Target, the ribonuclease P protein component from Chloroflexota: MPAQTLGREQRLRRQSDFQALRERGISRAHPLLVLRAAPNGLPYARFGFIVGRRVALRAVVRNRTRRRMREIARRTPVRTGWDLLFIARRAAVQAPFPELREAMTQLERRAGLLDQPVEPPASPAEQDGTEE

Starting binder, a nanobody: QVQLQESGGGLVQPGGSLRLSCAASGRMHWLIIAGWFRQAPGKGREFVASIGVSFMDSDYTDSVKGRFTISRDNAKNTMYLQMNNLKPEDTATYYCARDKLEFMPFRPAQHQHWGQGTQVTVSS

Co-folded model of the target and the binder:
């Protein structure tokens, strides 16, 4: 998979993953979003994005909002070994992209999940493109 | 349907204390976070404090750390914000909010509730 996309393994997909996040984990709140995060025991982070019908009635709006959050997550390095579930509030739907990015970054920082970029290896590797 | 009612606001002098309460009607099943936000006139709503499933999972905005304490009483279905050493910049309408995530076989059901707000005024 290209380094600039969230691969299938980096997305929360199974019902059991969502149930585990509900029962175990930490929560952080922002006027735009809620972050729920839990350790996952994997060598990578995984992401989920929830936009409910009470937040946006139209599916096209919900899908767009999820895509915007996914794009932000793809560009923001976080610690491996964690599942991160972003749950949109109504204000997130209309938020400008910079505000949404700041909200997600603040939540990740307050949860202690922001990662520092790892210095690239001396030889070219697939990792060279992950930071852009 | 869940209703949230804030109380405990009022007028207080700088250095004083208030305790805000957020009572919820209905069961707190699938609650993932509860919290307090505030909005001063002419400003956007900002995060103040939150408490997750465990009381050990609390968070505060920097300007209130050491002065405010969030807690909850599950038996009374009520969340509290103890505010000590209040300052004029704490003047705002305070809102409680709760987020619930009910997991369904093929999509989660998301529920978000906001209270009506309670005014806190800190005047010199």
């Amino acid at each position: 998979m290209p380094a600039q996309t969230l691969g299938r393994e980096q997305r929360l997909r199974r019902q059991s993953d969502f149930q585990a996040l509900r029962e175990r984990g930490i929560s952080r709140a922002h006027p735009l979003l809620v972050l729920r995060a839990a350790p996952n025991g994997l060598p990578y982070a995984r992401f989920g994005f929830i936009v409910g019908r009470r937040v946006a009635l139209r599916a096209v709006v919900r899908n767009r909002t999820r895509r915007r959050m996914r794009e932000i997550a793809r560009r923001t390095p976080v610690r491996t070994g964690w599942d991160l579930l972003f749950i949109a509030r109504r204000a997130a739907v209309q938020a400008p992209f910079p505000e949404l990015r700041e909200a997600m970054t603040q939540l990740e920082r307050r949860a202690g999940l922001l990662d520092q970029p790892v210095e690239p290896p001396a030889s070219p590797a697939e990792q060279d493109g992950t930071e852009e | 349907q869940v209703q949230l009612q804030e109380s405990g606001g009022g007028l207080v002098q700088p250095g004083g204390s208030l305790r805000l309460s957020c009572a919820a009607s209905g069961r707190m099943h699938w609650l993932i976070i509860a919290g307090w936000f505030r909005q001063a006139p002419g400003k956007g709503r900002e995060f103040v404090a939150s408490i997750g499933v465990s009381f050990m999972d609390s968070d505060y905005t920097d300007s209130v750390k050491g002065r405010f304490t969030i807690s909850r009483d599950n038996a009374k279905n009520t969340m509290y914000l103890q505010m000590n050493n209040l300052k004029p910049e704490d003047t705002a309408t305070y809102y409680c909010a709760r987020d619930k995530l009910e997991f369904m076989p093929f999509r989660p059901a998301q529920h978000q509730h906001w209270g009506q707000g309670t005014q806190v005024t800190v005047s010199s």

The site spans several target strands and their neighboring helices and loops. Target Val34, Ile50 and Ile87 offer a nonpolar surface, Ser27 exposes backbone for hydrogen bonding, and Arg28, Arg89 and Arg110 carry positive charge. The starting binder meets this site with all three CDR loops and part of its framework.

Residues are numbered sequentially along each chain, not by an antibody scheme. Every structure and outcome here is a prediction, with no binding experiment behind it. Each step mutates the running best, initially the starting design, and is compared with it.

## Step 1: I32L/D99N

Q: What does I32L/D99N do in CDR1 and CDR3?

A: Predicted affinity is far lower, and no reliable pose emerges. Binder Ile32 makes a backbone hydrogen bond to target Ser27, while binder Asp99 rests against Val34 and forms a salt bridge with Arg89. Losing that charge is a plausible cause, though the mutations are not separated.

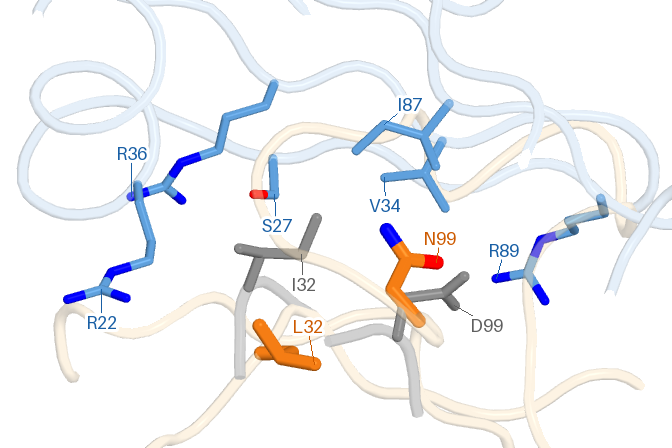
I32L/D99N overlaid on the earlier pose, with old side chains gray, new ones orange, and target residues including Ser27, Val34 and Arg89 blue. Only one of the repeated predictions is pictured each time, with dashes for its possible hydrogen bonds; the text counts only contacts that most of the models share.

## Step 2: I32K/D59Q/Q110M

Q: How does I32K/D59Q/Q110M, spanning all three CDRs, fare?

A: It is far inferior by the score, and its placement is uncertain. D59Q removes the charge that pairs with target Arg28 and Arg110. Q110M removes an amide beside target Gly52 and Ala88, and I32K brings positive charge toward an arginine-rich surface. Any of these could contribute.

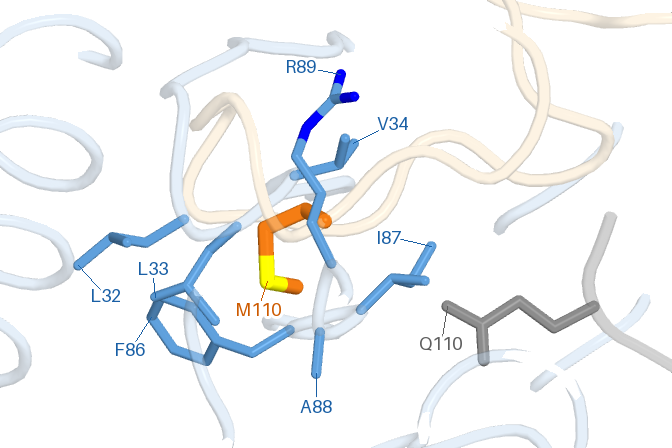
Q110M on the earlier pose, with target Val34, Ile87, Ala88 and Arg89.

## Step 3: I32Y/S58K

Q: What follows from I32Y/S58K?

A: The pair is computed to be strongly unfavorable, leaving no dependable pose. Binder Ile32 bonds through backbone to target Ser27, and CDR2 Ser58 only grazes target Arg28. Tyrosine may crowd the former contact, or lysine may repel the arginine.

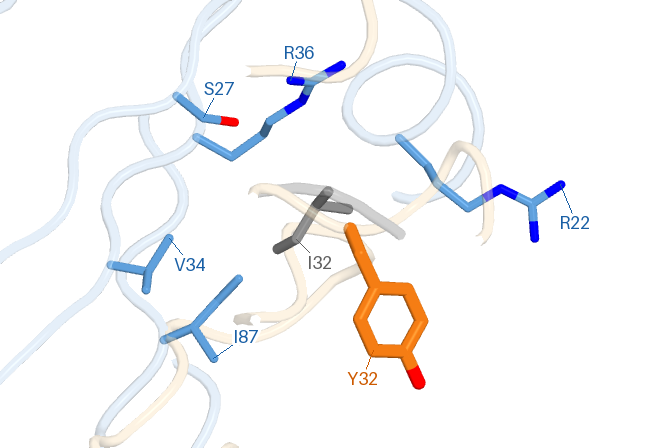
I32Y on the earlier pose, with target Arg22, Ser27 and Arg36.

## Step 4: D57N

Q: What is the effect of D57N in CDR2?

A: It is expected to reduce affinity sharply. Binder Asp57 lies against target Ile26, hydrogen-bonds to the Ser27 backbone and forms a salt bridge with Arg28. Asparagine is similar in size but neutral, and it yields no convincing complex, which suggests that the charge matters.

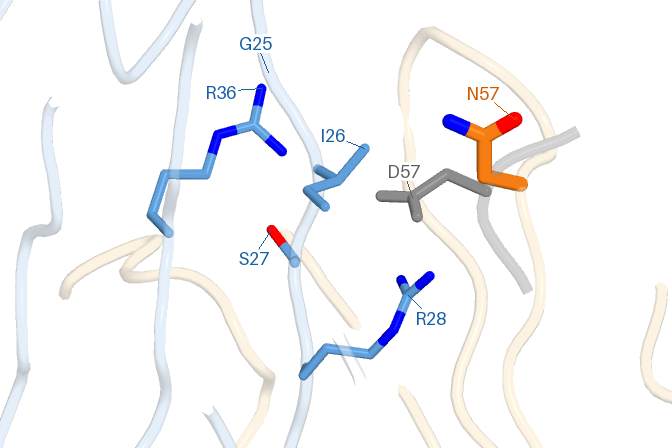
D57N on the earlier pose, with target Ile26, Ser27 and Arg28.

## Step 5: L101G

Q: How does L101G in CDR3 compare?

A: Predicted affinity is much lower, with no settled pose. Binder Leu101 sits against target Ile50. Glycine removes that nonpolar side chain and frees the backbone, so lost packing and a looser loop are both possible reasons.

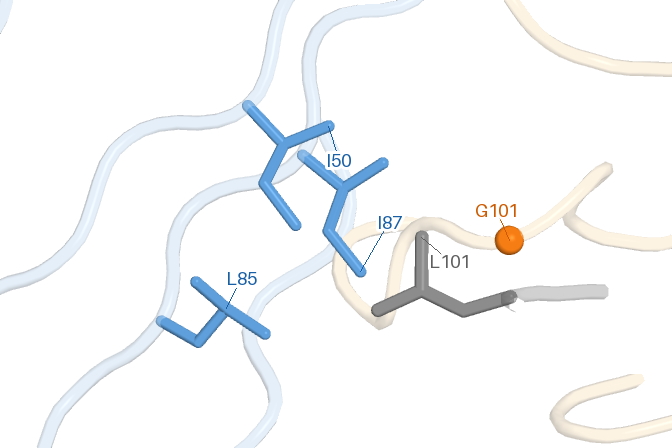
L101G on the earlier pose, with target Ile50, Leu85 and Ile87.

## Step 6: F106I/Q110S

Q: What happens with F106I/Q110S, both in CDR3?

A: By the score it is far inferior, and it cannot be placed reliably. Binder Phe106 only brushes target Gln15, whereas Gln110 contacts target Ile50, Gly52 and Ile87 and hydrogen-bonds to the backbone of Gly52 and Ala88. Serine may be too small for that space, though F106I could share the blame.

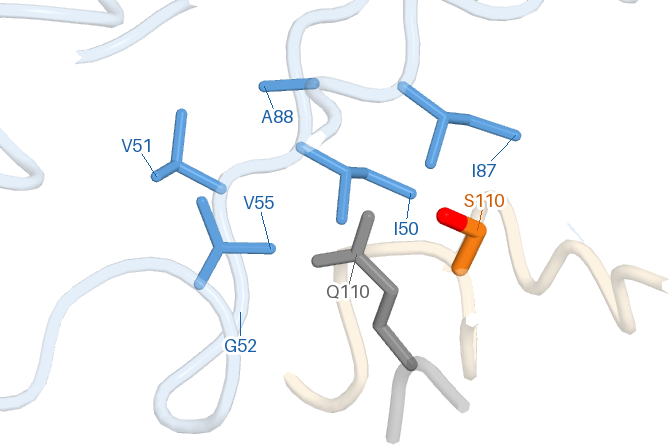
Q110S on the earlier pose, with target Ile50, Gly52, Ile87 and Ala88.

## Step 7: D99L

Q: What does D99L do on its own?

A: It is computed to be strongly unfavorable, and the pose becomes uncertain. Leucine could in principle keep binder Asp99's contact with target Val34, but it cannot form the salt bridge to Arg89. That pairing is probably important.

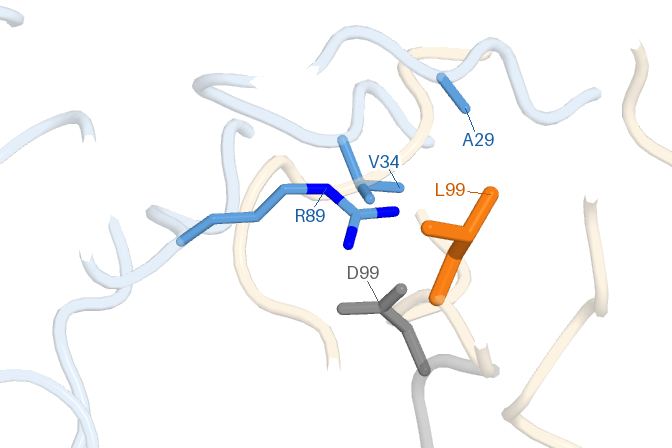
D99L on the earlier pose, with target Ala29, Val34 and Arg89.

## Step 8: Q110L

Q: What is the effect of Q110L alone?

A: Predicted affinity is higher, and this becomes the running best. Binder Leu110 keeps contact with target Ile87 but gives up glutamine's other packing and its hydrogen bonds. The pose shifts, parting binder Trp30 from target Arg22, Ile33 from Val34, and Leu101 from Ile50. A nonpolar side chain may suit the surface around Ile87, but the contacts alone do not explain the gain.

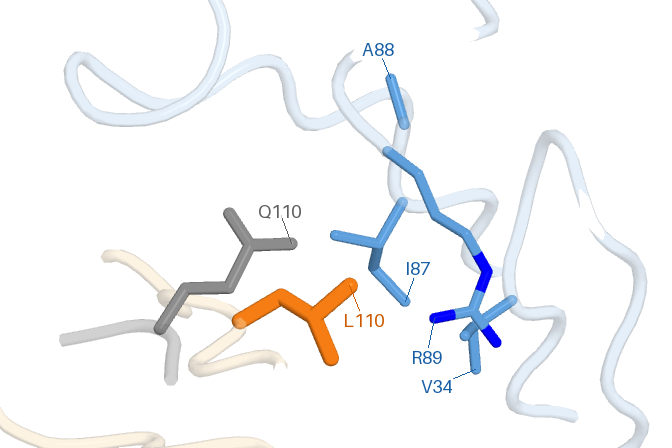
Q110L with the old binder overlaid on the new pose, showing target Val34, Ile87, Ala88 and Arg89.

## Step 9: S54D/D59E/F106Y

Q: How does the design respond to S54D/D59E/F106Y?

A: The set is expected to reduce affinity greatly, and no trustworthy pose remains. Binder Ser54 has no lasting contact, and Phe106 only skims target Arg13 and Gln15. Binder Asp59 bridges to target Arg28 and Arg110, so the longer glutamate may misplace the charge, although its effect is not isolated.

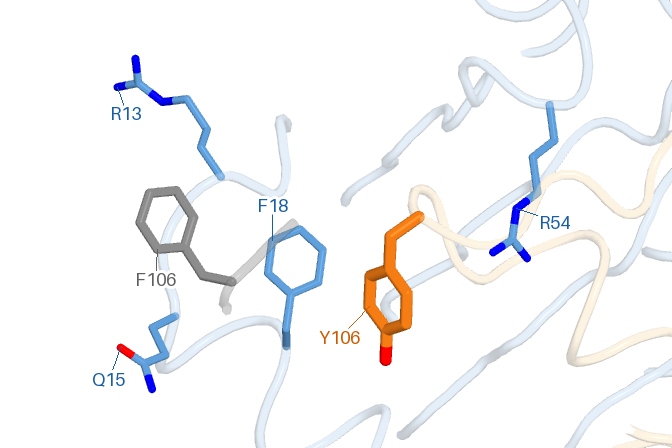
F106Y on the earlier pose, with target Arg13, Gln15 and Phe18.

## Step 10: S50T/D57S/F103N

Q: What comes of S50T/D57S/F103N?

A: Predicted affinity is far lower, with the placement unresolved. Binder Ser50 makes no regular contact, but D57S removes the salt bridge to target Arg28. F103N swaps a CDR3 ring lying against target Phe18, Leu21 and Arg22 for a small polar group. Either loss could be costly.

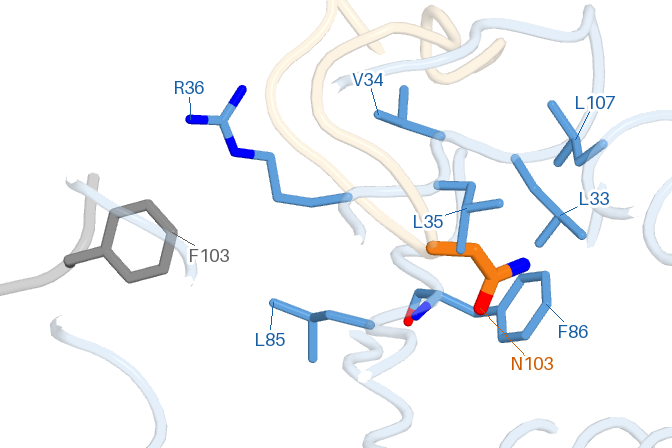
F103N on the earlier pose, with target Val34, Arg36 and Leu85.

## Step 11: S54E/P108D/Q112T

Q: Where does S54E/P108D/Q112T leave the design?

A: It is far inferior by the score and lacks a credible pose. Binder Pro108 nestles against target Phe18 and Ile50, Gln112 leans on target Arg89, and Ser54 has no steady partner. Burying aspartate against nonpolar residues is one likely penalty among these changes.

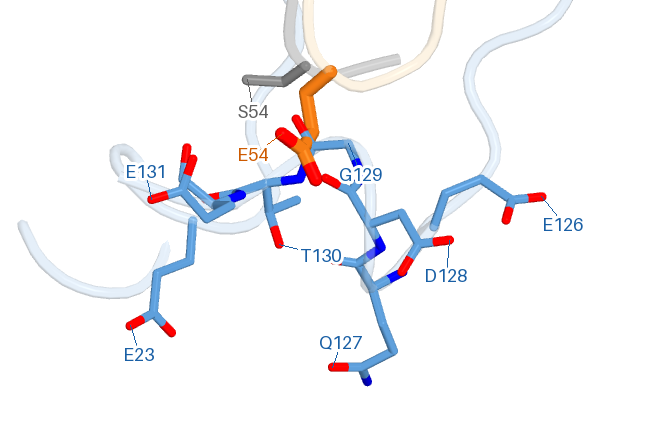
S54E on the earlier pose, with target Glu23, Glu126, Asp128 and Glu131.

## Step 12: F55Y/L101I/L110F

Q: How does F55Y/L101I/L110F fare?

A: It is superior by the score, and all three mutations carry forward. Binder Phe110 keeps the contact with target Ile87 and also reaches Val34. Binder Ile101 touches target Ile87, as Leu101 does before the change, while CDR2 position 55 has no steady contact either way. The ring's broader nonpolar coverage may help, but no single mutation can be credited.

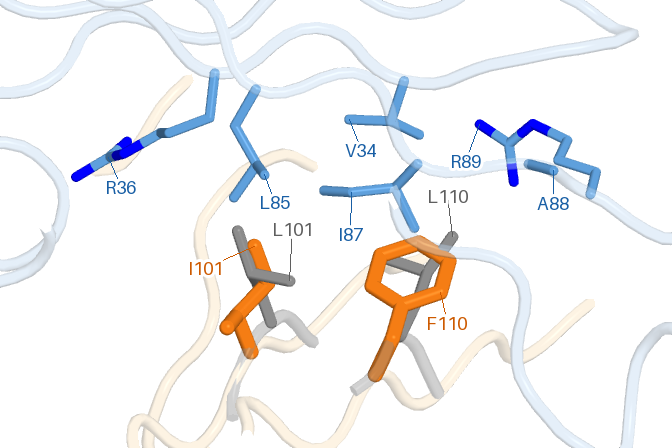
L110F/L101I with target Val34, Leu85 and Ile87.

## Step 13: A109Y/F110P

Q: What follows from A109Y/F110P in CDR3?

A: The pair is expected to enhance affinity and joins the running best. Binder Pro110 trades contact with target Val34 for Ile50 while keeping Ile87, and binder Gln112 regains a hydrogen bond to the target Ala88 backbone. Neither alanine nor tyrosine at 109 holds a contact. Proline may set a useful loop shape, though tyrosine could also act indirectly.

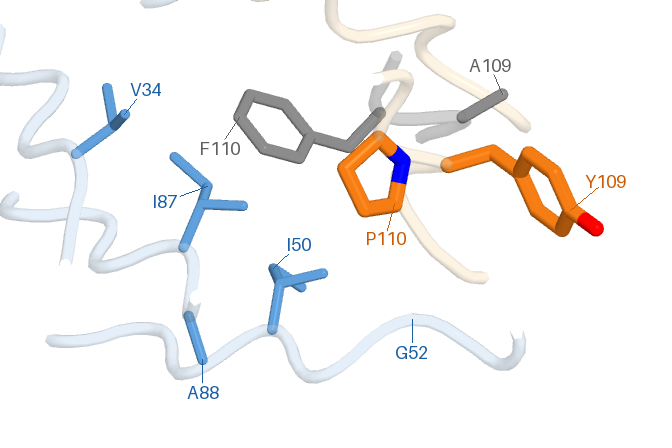
F110P/A109Y with target Val34, Ile50, Ile87 and Ala88.

## Step 14: D99N/F106P/Q112Y

Q: What does D99N/F106P/Q112Y do?

A: It is computed to be strongly unfavorable, without a reliable pose. Binder Asp99 and Gln112 both engage target Arg89, so neutralizing one and enlarging the other may disrupt that region. Binder Phe106 has no steady contact, but proline there could reshape the loop.

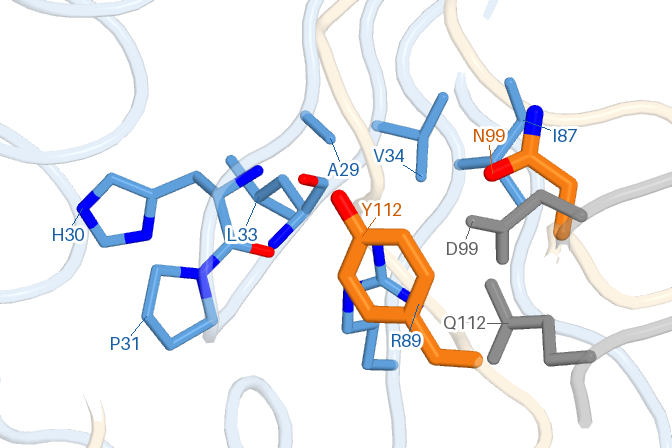
Q112Y/D99N on the earlier pose, with target His30, Val34 and Arg89.

## Step 15: D57Y/R107L

Q: How does D57Y/R107L compare?

A: Predicted affinity is much lower, and the complex is poorly defined. CDR3 Arg107 has no persistent target contact. Tyrosine at binder position 57 adds bulk and removes the charge facing target Arg28, making it the likelier cause in light of step 4.

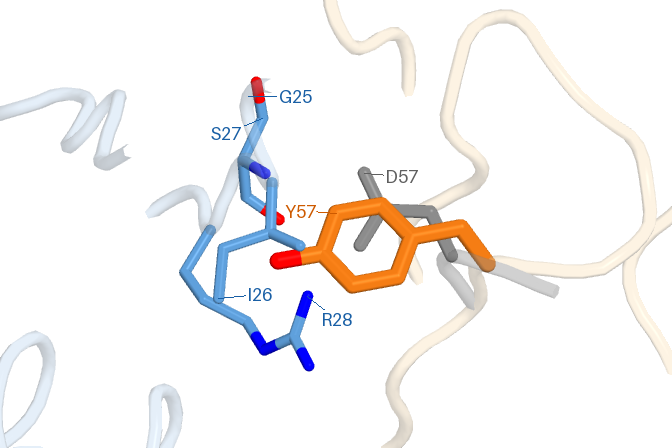
D57Y on the earlier pose, with target Ile26, Ser27 and Arg28.

## Step 16: D57P/D99E

Q: What happens with D57P/D99E?

A: A large reduction in affinity is expected, and no clear pose appears. Proline lacks the carboxylate that binder Asp57 offers target Arg28. Glutamate keeps the charge facing target Arg89 but lengthens its reach, and this pair cannot show whether that alone is tolerated.

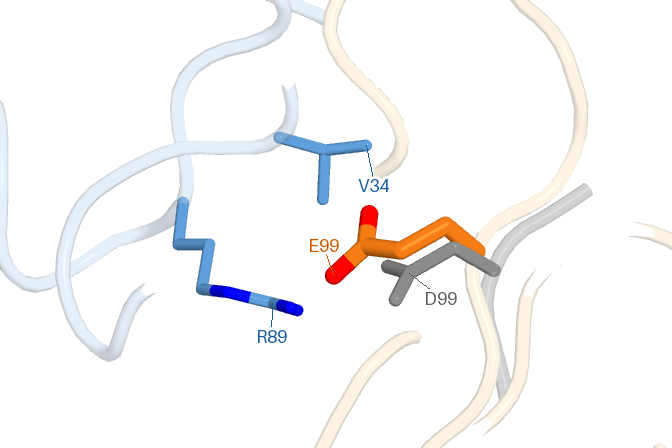
D99E on the earlier pose, with target Val34 and Arg89.

## Step 17: P108M/H111D

Q: What comes of P108M/H111D in CDR3?

A: It is far inferior by the score. Binder Met108 meets target Phe18, Ile50 and Leu85 just as proline does, and position 111 only grazes target Arg54 before and after. The contacts do not explain the drop, though lost proline rigidity is one possibility.

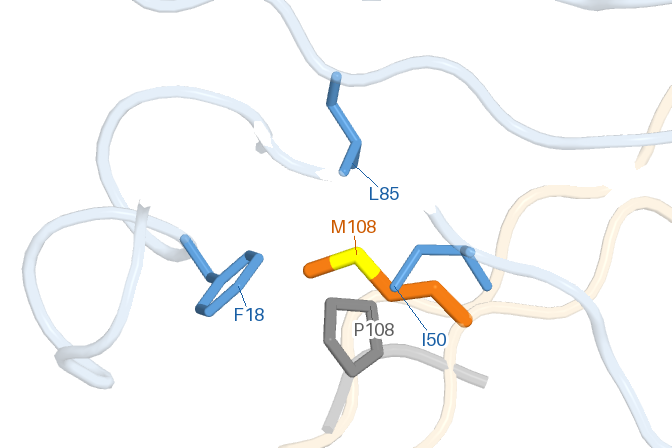
P108M with target Phe18, Ile50 and Leu85.

## Step 18: D57N/S58A/I101V

Q: How does the design respond to D57N/S58A/I101V?

A: The set is computed to be strongly unfavorable, with no dependable placement. D57N again removes the salt bridge to target Arg28 and may suffice, as in step 4. S58A alters a glancing contact with that arginine, and I101V trims a side chain touching target Ile87.

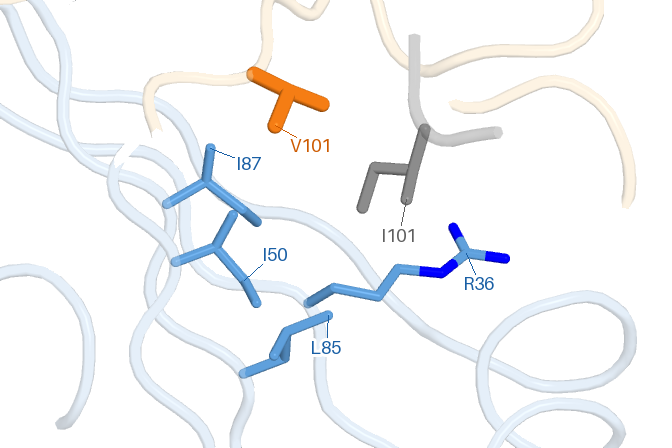
I101V on the earlier pose, with target Ile50, Leu85 and Ile87.

## The overall best

The design from step 13 is the overall best, far superior to the start by the score and with a confidently predicted interface. It carries F55Y/L101I/A109Y/Q110P.

Final sequence: QVQLQESGGGLVQPGGSLRLSCAASGRMHWLIIAGWFRQAPGKGREFVASIGVSYMDSDYTDSVKGRFTISRDNAKNTMYLQMNNLKPEDTATYYCARDKIEFMPFRPYPHQHWGQGTQVTVSS

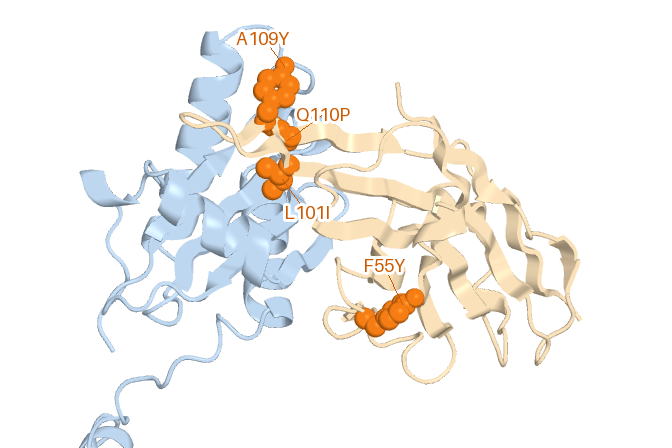
The whole final complex, with the target pale blue, the binder pale orange, and side chains that differ from the start as orange spheres.

## What this target wants

The predictions favor aspartates facing the target's arginines: binder Asp57 with Arg28, Asp59 with Arg28 and Arg110, and Asp99 with Arg89. Single mutations support this at 57 and 99, whereas the evidence at 59 comes only from combinations.

They also favor nonpolar CDR3 side chains. Binder Ile101 and Pro110 cover target Ile87, Pro108 and Pro110 meet Ile50, and Phe103 lies against the helix bearing Phe18. At binder position 110, leucine, phenylalanine and proline each appear in an improved design, but only leucine is tested alone. Methionine appears only in an unfavorable combination.

The modelled interface also draws on backbone hydrogen bonds, from binder Ile32 to target Ser27 and from binder Gln112 to target Ala88. Binder Ile33 and the framework aromatics Phe37 and Phe47 gather around target Ala29, while framework Trp114 rests on target Arg89.

The predictions argue against neutralizing the interface aspartates or stripping binder position 101 to glycine. With less certainty, because the mutations come in groups, they also discourage replacing binder Ile32 or Pro108 and placing small polar residues at 103 or 110.